Scientist: The target is a DUF5611 domain-containing protein from Thermoplasmatales: MVRDYPVKRNFKTDLETLLSKCRTYDPEANARDGHIFMSVPGLKRIEIYAEGKKIFVTTETDTGYREPEKTVKIYNALIEDLTGYSAKERKKMLTK

The starting antibody Fv, numbered sequentially along each chain, is: VH: QVQLVQSGAEVKKPGSSVKVSCKASGYDFDFDVINWVRQAPGQGLEWMGRVDLFFIQIDYAEKFKKRVTITADKSTSTAYMELSSLRSEDTAVYYCARRLPFGYSLEYWGQGTLVTVSS VL: EIVLTQSPDFQSVTPKEKVTITCSANSAVDEIYWYQQKPDQSPKLWVHGNSDLASGVPSRFSGSGSGTDFTLTINSLEAEDAATYYCHHQDDSSQTFGGGTKVEIK

This is the structural model for those sequences.
Amino acid sequence: MVRDYPVKRNFKTDLETLLSKCRTYDPEANARDGHIFMSVPGLKRIEIYAEGKKIFVTTETDTGYREPEKTVKIYNALIEDLTGYSAKERKKMLTK
Amino acid sequence: QVQLVQSGAEVKKPGSSVKVSCKASGYDFDFDVINWVRQAPGQGLEWMGRVDLFFIQIDYAEKFKKRVTITADKSTSTAYMELSSLRSEDTAVYYCARRLPFGYSLEYWGQGTLVTVSS
Amino acid sequence: EIVLTQSPDFQSVTPKEKVTITCSANSAVDEIYWYQQKPDQSPKLWVHGNSDLASGVPSRFSGSGSGTDFTLTINSLEAEDAATYYCHHQDDSSQTFGGGTKVEIK
């Protein structure tokens, strides 16, 4: 499922900047056709791209992974690093 | 310790509605995906829908989506399932069951709520 | 839409004998989960994914399979194993349970 996240005004969304941040989570993160591909514990595939001041994220869950609470923490940290918005700030935006 | 405690048994007339509660304790409710599953007497398990508190999303089984409303109240750590236009075939035990995002096993189940629909 | 077909619907088995329960999907799935349910109780998660036992599940239980065909096995049936067993699969928008297999002590 594809999720979109707004990016703070002072955060860059160019591919090289995003890829550099992603590589702090997955040193093997790579880019292809403007999209970043990576994995973290619990998510065997994450695909990320930017359009304007939004990033678009698709995930494929490793359903055999036993520590989904760790996965949630890693995912929230990644999205905050890419966008500048914390999980709490993002939930506030969605719930009006 | 994780606990899901549901509201008590109900007897309802056909055409009415029922709202079942599922109160979570012993963990952080903010990340939960609460599923609703029912079981008619002598029958198997039937998924009705879920509320995802992490991604802020609600999904309904096609069979129920016209009659079911699923909600949650974070201040009380409680999820709700309301089934309207009740019929006799809606007589069942209704369960809530919890998982986290990025995990698909239903690890924790409420005790079940018997709803009996009779004239 | 994924449909899970369990077999058999019912088994009556002599204590200490082997029980085999199958779950067949109408198309390939990555993971299935098994639940044990005793009369008047909530289901309990029994097997994570295809083969990993949930906490507290006795080692006489084993899960196996991949693709479309999955099996839950009880190597030597004990009295407390008498229950109904369900297989389960979900995706991002929906979930499916098998019809269940009731296991009784003969």
């Amino acid at each position: 499922m594809v999720r979109d996240y707004p990016v703070k005004r002072n955060f860059k969304t160019d591919l090289e900047t995003l890829l550099s941040k992603c590589r702090t989570y997955d040193p093997e993160a790579n880019a292809r056709d403007g999209h970043i591909f990576m994995s973290v514990p619990g998510l065997k595939r994450i695909e990320i791209y930017a359009e304007g001041k939004k990033i678009f994220v698709t995930t494929e869950t490793d359903t055999g992974y036993r520590e989904p609470e760790k996965t949630v923490k890693i995912y929230n940290a990644l999205i905050e690093d890419l966008t500048g918005y914390s999980a709490k700030e993002r939930k506030k935006m969605l719930t009006k | 310790q994780v606990q899901l405690v549901q509201s008590g048994a109900e007897v309802k007339k056909p055409g009415s509605s029922v709202k079942v509660s599922c109160k979570a304790s012993g963990y952080d409710f903010d990340f939960d995906v609460i599923n609703w599953v029912r079981q008619a007497p002598g029958q198997g398990l039937e998924w009705m829908g879920r509320v995802d508190l992490f991604f802020i999303q609600i999904d309904y089984a096609e069979k129920f989506k016209k009659r079911v409303t699923i909600t949650a109240d974070k201040s009380t750590s409680t999820a709700y399932m309301e089934l309207s236009s009740l019929r006799s075939e809606d007589t069942a035990v209704y369960y809530c069951a919890r998982r986290l995002p990025f995990g698909y096993s239903l690890e924790y189940w409420g005790q079940g709520t018997l709803v009996t629909v009779s004239s | 839409e994924i449909v899970l077909t369990q077999s058999p619907d019912f088994q009556s088995v002599t204590p200490k004998e082997k029980v085999t329960i199958t779950c067949s999907a109408n198309s390939a799935v990555d993971e299935i989960y098994w639940y044990q349910q005793k009369p008047d109780q909530s289901p309990k998660l029994w097997v994570h994914g295809n083969s990993d036992l949930a906490s507290g599940v006795p080692s006489r239980f084993s899960g196996s399979g991949s693709g479309t065909d999955f099996t839950l096995t009880i190597n030597s049936l004990e009295a407390e194993d008498a229950a109904t067993y369900y297989c389960h699969h979900q995706d991002d928008s929906s979930q499916t349970f098998g019809g269940g297999t009731k296991v009784e002590i003969k």

Colleague: All structures and outcomes here are computed predictions, and none has been checked by experiment.

Scientist: What happens with VH F54I, in CDR-H2?

Colleague: The predicted effect is negative. VH F54 lies against V72, Y75 and N76 on a target helix, and with isoleucine the model finds no reliable binding arrangement. Both side chains are hydrophobic, so the likely difference is shape: a short, branched one cannot cover the helix as a flat ring does. The starting sequence remains the working design.

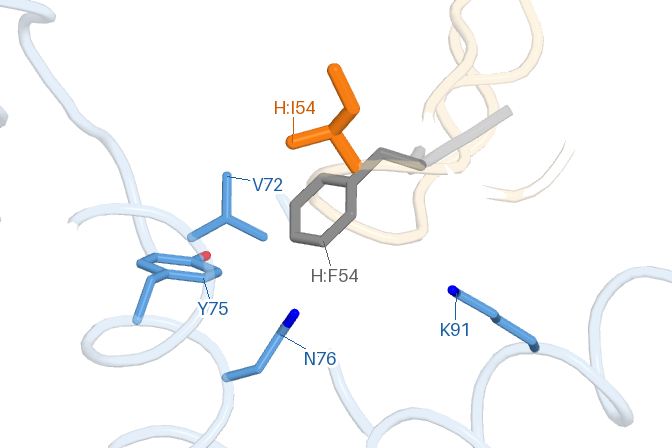
VH F54I beside target V72, Y75, N76 and K91, with the old side chain in gray, the new one in orange and target residues in blue. Only one of the repeated predictions is pictured each time, with dashes for its possible hydrogen bonds; the text goes by what most predictions agree on, which may be fewer bonds.

Scientist: And VH Q57E, further along that loop?

Colleague: It ranks higher. The glutamine rests on target M1 and hydrogen-bonds to target R3. Glutamate is nearly the same shape, so it keeps the M1 contact, while its negative charge turns the link to R3 into a salt bridge. That added attraction probably explains the gain, and VH E57 joins the working design.

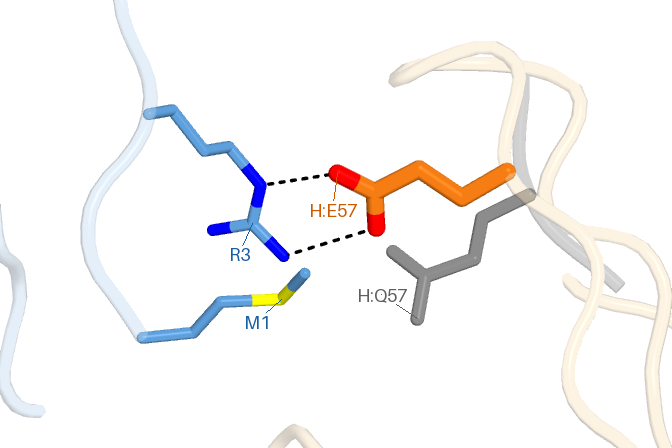
VH Q57E with target M1 and R3.

Scientist: What about VH D30S in CDR-H1 together with VH F102K in CDR-H3?

Colleague: The pair is predicted to be severely damaging, and we drop it. Beforehand, VH D30 has a backbone hydrogen bond with target K91, and VH F102 nestles among target L43, T71, V72 and Y75. Afterwards, the complex cannot be modelled with confidence. I suspect the lysine, because putting a charge in a largely hydrophobic site costs it its surrounding water, but the two effects cannot be separated.

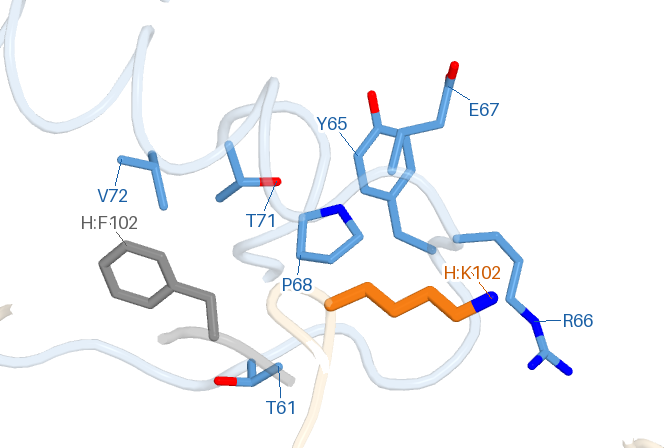
VH F102K, overlaid on the earlier design's pose, with target T61, Y65, R66, E67, P68, T71 and V72.

Scientist: Back at VH position 57, how does E57L fare?

Colleague: It underperforms in silico. Leucine still leans on target M1, but it cannot form the salt bridge with R3. Hydrophobic contact alone apparently does not replace the charge pair, so the glutamate stays.

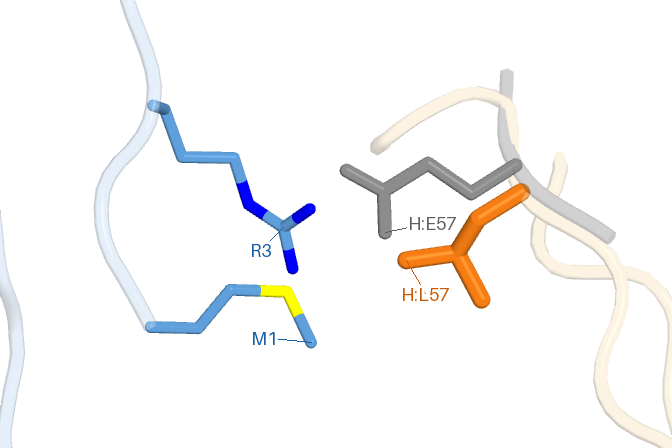
VH E57L with target M1 and R3.

Scientist: The next step combines VH P101Q in CDR-H3 and VL D92T in CDR-L3. What is the result?

Colleague: It ranks far lower and is set aside. VH P101 sits against target V72, whereas VL D92 only grazes target M1 and T59. The variant has no dependable placement on the target, so its contacts cannot be read. Proline offers a nonpolar surface and restricts the backbone, and it may help position the neighboring VH F102. That makes its loss the more plausible cause, though neither mutation is tried alone.

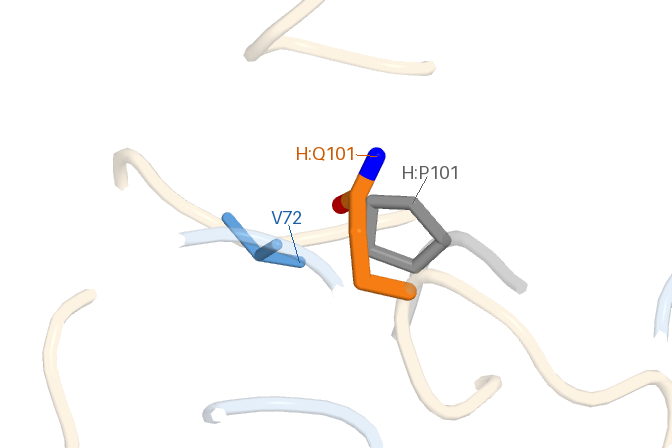
VH P101Q, overlaid on the earlier design's pose, with target V72.

Scientist: How about VH I56D in CDR-H2 with VH R99N in CDR-H3?

Colleague: Together they are predicted to be advantageous, and both enter the working design. VH I56 lies against target K91 and L94, and the aspartate instead forms a salt bridge with K91. VH F54 also gains a backbone hydrogen bond to that lysine. Meanwhile, VH F31 loses its packing on target V72, and VL E31 loses a hydrogen bond to target T63.

Neither arginine nor asparagine at VH 99 contacts the target consistently. The new charge pair is an appealing explanation, but R99N could contribute through loop shape or overall charge, so the credit belongs to the pair.

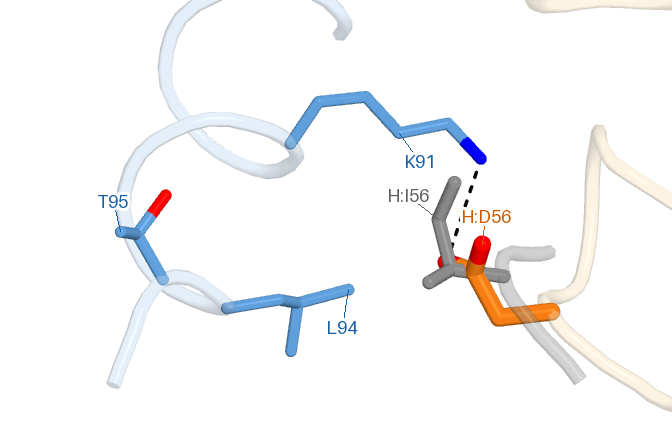
VH I56D with target K91, L94 and T95.

Scientist: Turning to CDR-L2, what does VL D52L do?

Colleague: It is predicted to be tolerated, with essentially no change in rank. The aspartate's salt bridge to target R66 gives way to leucine packing against the same residue. Arginine has a hydrocarbon stretch as well as a charged tip, so one kind of contact may compensate for the other. With nothing gained, we keep VL D52.

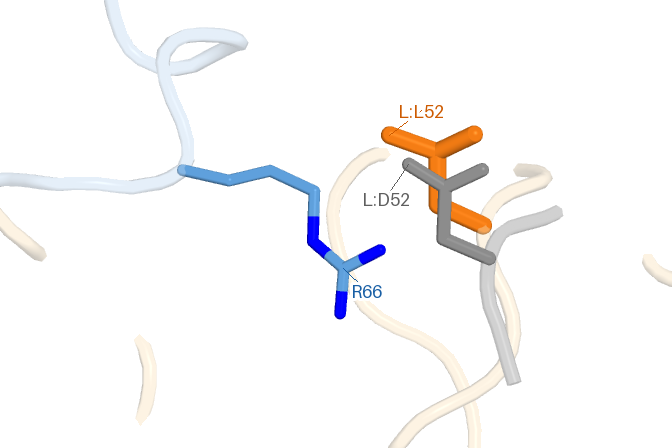
VL D52L with target R66.

Scientist: And VL D52S combined with the framework mutation VL H48F?

Colleague: The predicted effect is neutral. At VL 48, phenylalanine lies against target R66 just as histidine does. At VL 52, serine replaces the salt bridge with a hydrogen bond and some packing on R66. This loop arginine seems to accept several kinds of partner. The working design is unchanged.

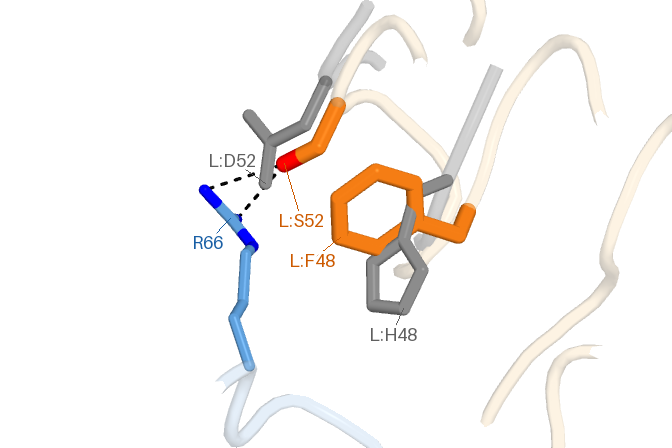
VL D52S and VL H48F with target R66.

Scientist: What do the predictions say about VH E57I?

Colleague: It ranks lower and is not kept. Like leucine, isoleucine preserves the contact with target M1 and gives up the salt bridge to R3. Glutamate now beats both hydrophobic residues as well as its neutral counterpart, glutamine, which points to the negative charge as the useful feature.

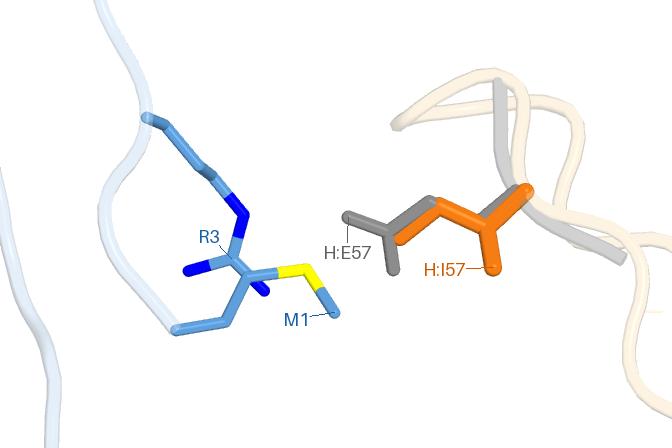
VH E57I with target M1 and R3.

Scientist: Next is VL Y33F, in CDR-L1.

Colleague: That performs about equally in silico. The tyrosine only brushes target T63, and the phenylalanine has no persistent target contact. Elsewhere, VH F31 settles back onto target V72. The tyrosine's hydroxyl appears to add little, but removing it brings no advantage, so VL Y33 stays.

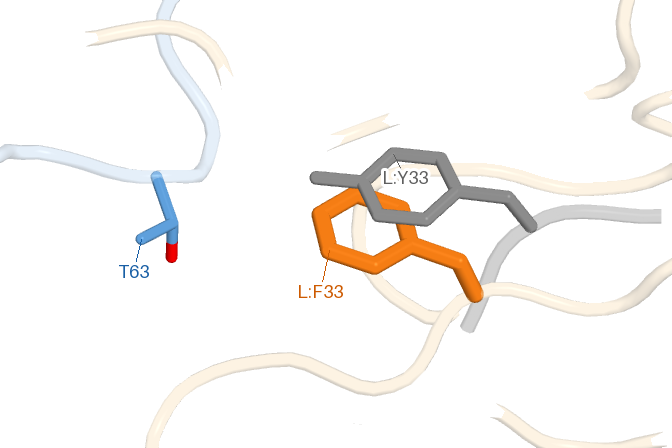
VL Y33F with target T63.

Scientist: What if VH F54I is paired with VL D30N, in CDR-L1?

Colleague: The predicted effect is strongly negative, and both are discarded. VH F54 covers target V72, Y75 and N76 and has its backbone bond to K91, while isoleucine makes only glancing contact with V72 and K91. The backbone bond from VH L53 and the salt bridge from VH D56, both to K91, also vanish, although VH F31 regains V72.

VL 30 is peripheral in these models: aspartate skims target T63, and asparagine skims K44 and T63. Since F54I is also harmful alone, it probably accounts for much of the drop. The ring may hold the surrounding loop in place against the target.

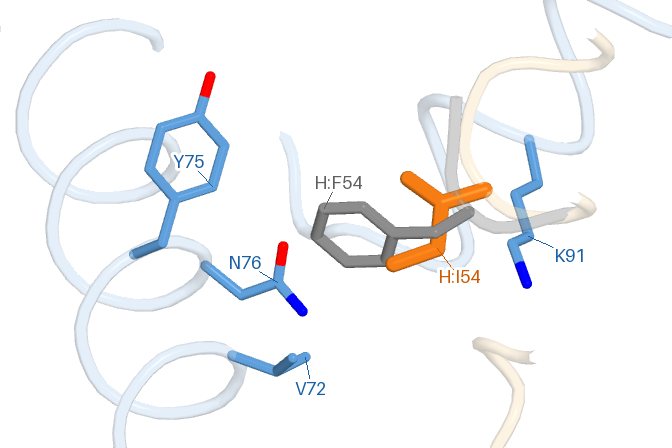
VH F54I with target V72, Y75, N76 and K91.

Scientist: How does VH F55W in CDR-H2 do alongside VH Y104S in CDR-H3?

Colleague: That combination underperforms badly in silico, so neither is retained. Tryptophan at VH 55 lies on target R3 and Y75, as the phenylalanine does. At VH 104, tyrosine packs against target T61 and T63, but the small serine hardly reaches T63. VL E31 recovers its hydrogen bond to T63, which is evidently not enough. Losing the tyrosine's broad surface is the visible cost, though the bulkier tryptophan may also fit less well.

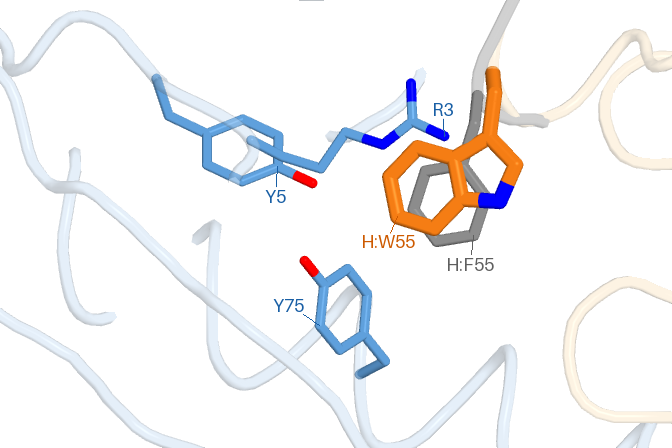
VH F55W with target R3, Y5 and Y75.

Scientist: What about VH L53F, also in CDR-H2?

Colleague: It ranks about level with the working design, which keeps its leucine. The backbone hydrogen bond from VH 53 to target K91 disappears, and the phenylalanine finds no lasting contact. K91 also loses its backbone bond with VH F54 and its salt bridge with VH D56.

On the other side, K91 is no longer near the like-charged framework residue VH K74, and VH F31 regains target V72. These changes might offset each other, but the contacts do not clearly explain the result. It does caution against treating the K91 bonds as essential.

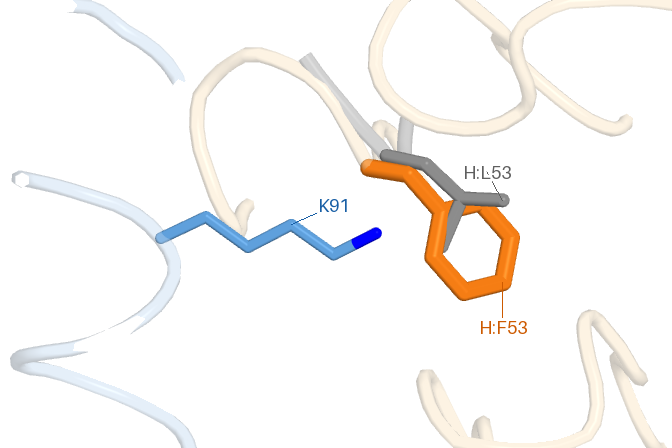
VH L53F with target K91.

Scientist: In CDR-H1, what is the effect of VH D28N?

Colleague: It is predicted to make little difference and is not adopted. The aspartate has only marginal contact with target K88, and the asparagine has no regular partner. The charge seems to matter little this far out on the rim.

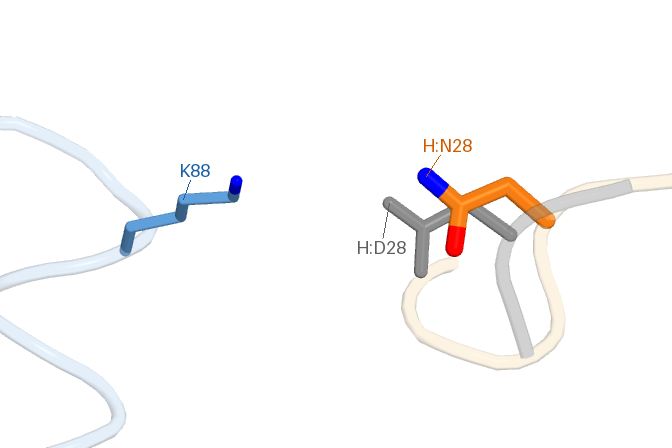
VH D28N with target K88.

Scientist: And VH D28E, which keeps the charge on a longer side chain?

Colleague: Again the rank hardly moves. Despite its reach, glutamate forms no stable contact with target K88. An opposite charge nearby does not guarantee a salt bridge, perhaps because both side chains can remain in water. VH D28 stays.

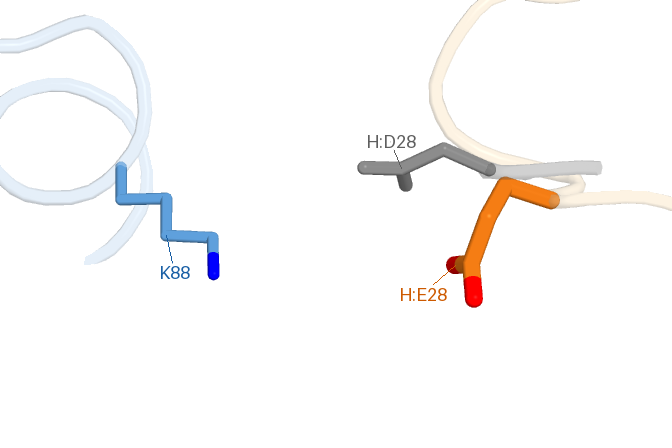
VH D28E with target K88.

Scientist: What comes of VL E31A in CDR-L1 with VL G49A in CDR-L2?

Colleague: The pair outperforms the working design in silico and is carried forward. VL E31 packs on target T63 and G64 and hydrogen-bonds to the G64 backbone, while alanine keeps only the T63 packing. VL G49 has no consistent target contact, and its replacement lightly touches T63 and G64.

So the design improves despite losing a hydrogen bond. Small nonpolar groups may suit this uncharged stretch of loop better than a partly buried carboxylate, and alanine may steady the backbone at VL 49. Which mutation matters more is unresolved.

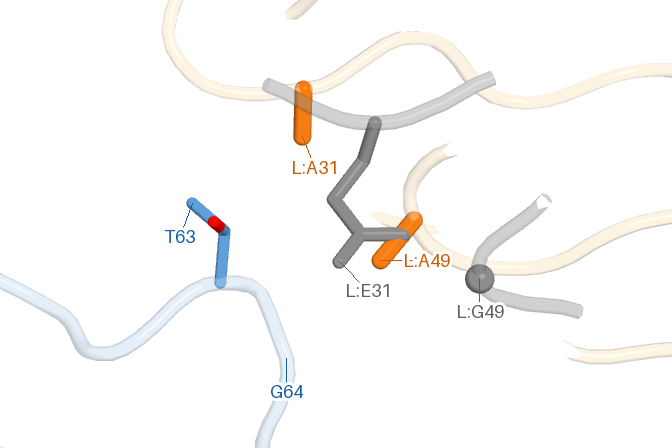
VL E31A and VL G49A with target T63 and G64.

Scientist: And VH F31I, in CDR-H1?

Colleague: The predicted effect is positive, so it joins the working design. The phenylalanine packs on target V72 at this point, whereas isoleucine scarcely meets it. The contacts therefore do not explain the gain. The ring's contact comes and goes in earlier steps, and a smaller residue might let its neighbors settle better, but that is conjecture.

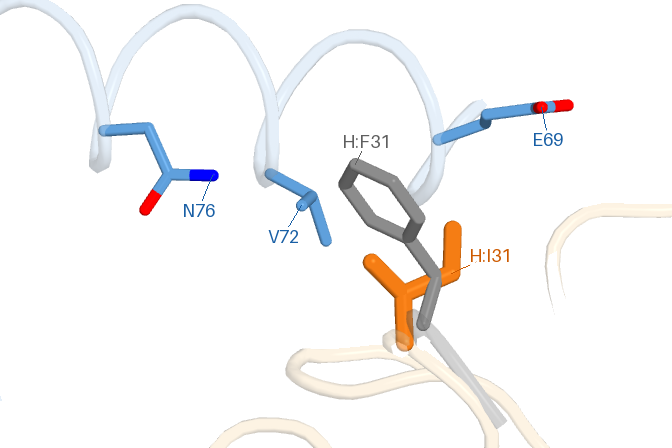
VH F31I with target E69, V72 and N76.

Scientist: Which design is best overall?

Colleague: The one carrying VH F31I, I56D, Q57E and R99N with VL E31A and G49A. It ranks far above the start, and its interface is predicted with confidence: VH: QVQLVQSGAEVKKPGSSVKVSCKASGYDFDIDVINWVRQAPGQGLEWMGRVDLFFDEIDYAEKFKKRVTITADKSTSTAYMELSSLRSEDTAVYYCARNLPFGYSLEYWGQGTLVTVSS VL: EIVLTQSPDFQSVTPKEKVTITCSANSAVDAIYWYQQKPDQSPKLWVHANSDLASGVPSRFSGSGSGTDFTLTINSLEAEDAATYYCHHQDDSSQTFGGGTKVEIK

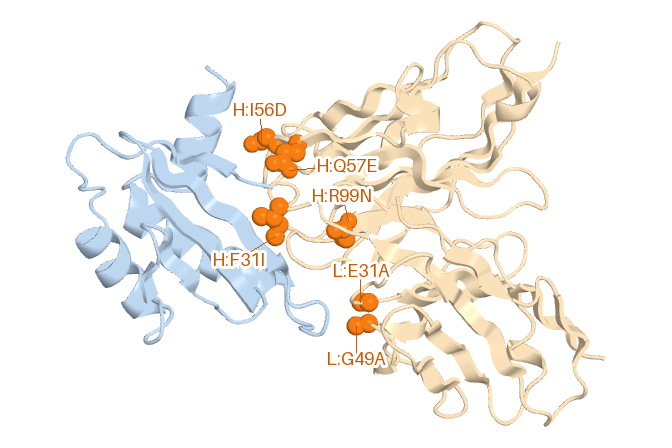
The whole final complex, with the target in pale blue, the binder in pale orange and side chains that differ from the start as orange spheres.

Scientist: So what does this target want from a binder?

Colleague: The predictions favor a hydrophobic, largely aromatic center over the target helix bearing V72 and Y75. VH F54 has the clearest support. Beside it, VH F102 reaches target L43, T59, T71, V72 and Y75, VH F55 covers R3 and Y75, VH P101 meets V72, and VH L100 lies on P68 and E69. VH Y104 packs on target T61 and T63 and hydrogen-bonds to T61.

Around that center, they favor glutamate at VH 57 for target R3 and, less certainly, aspartate at VH 56 for K91, introduced with asparagine at VH 99. The paired alanines at VL 31 and 49 suit the target's T63–G64 loop, and isoleucine is preferred to phenylalanine at VH 31. VL D30 pairs with target K44, though it also sits near the like-charged E60. VH 28 and the VL residues facing target R66 look permissive.

The predictions argue against replacing the VH 54 ring with isoleucine or putting an aliphatic residue at VH 57. Charged or small polar replacements for VH F102 and Y104, and glutamine for VH P101, also look risky, although each is seen only alongside another mutation.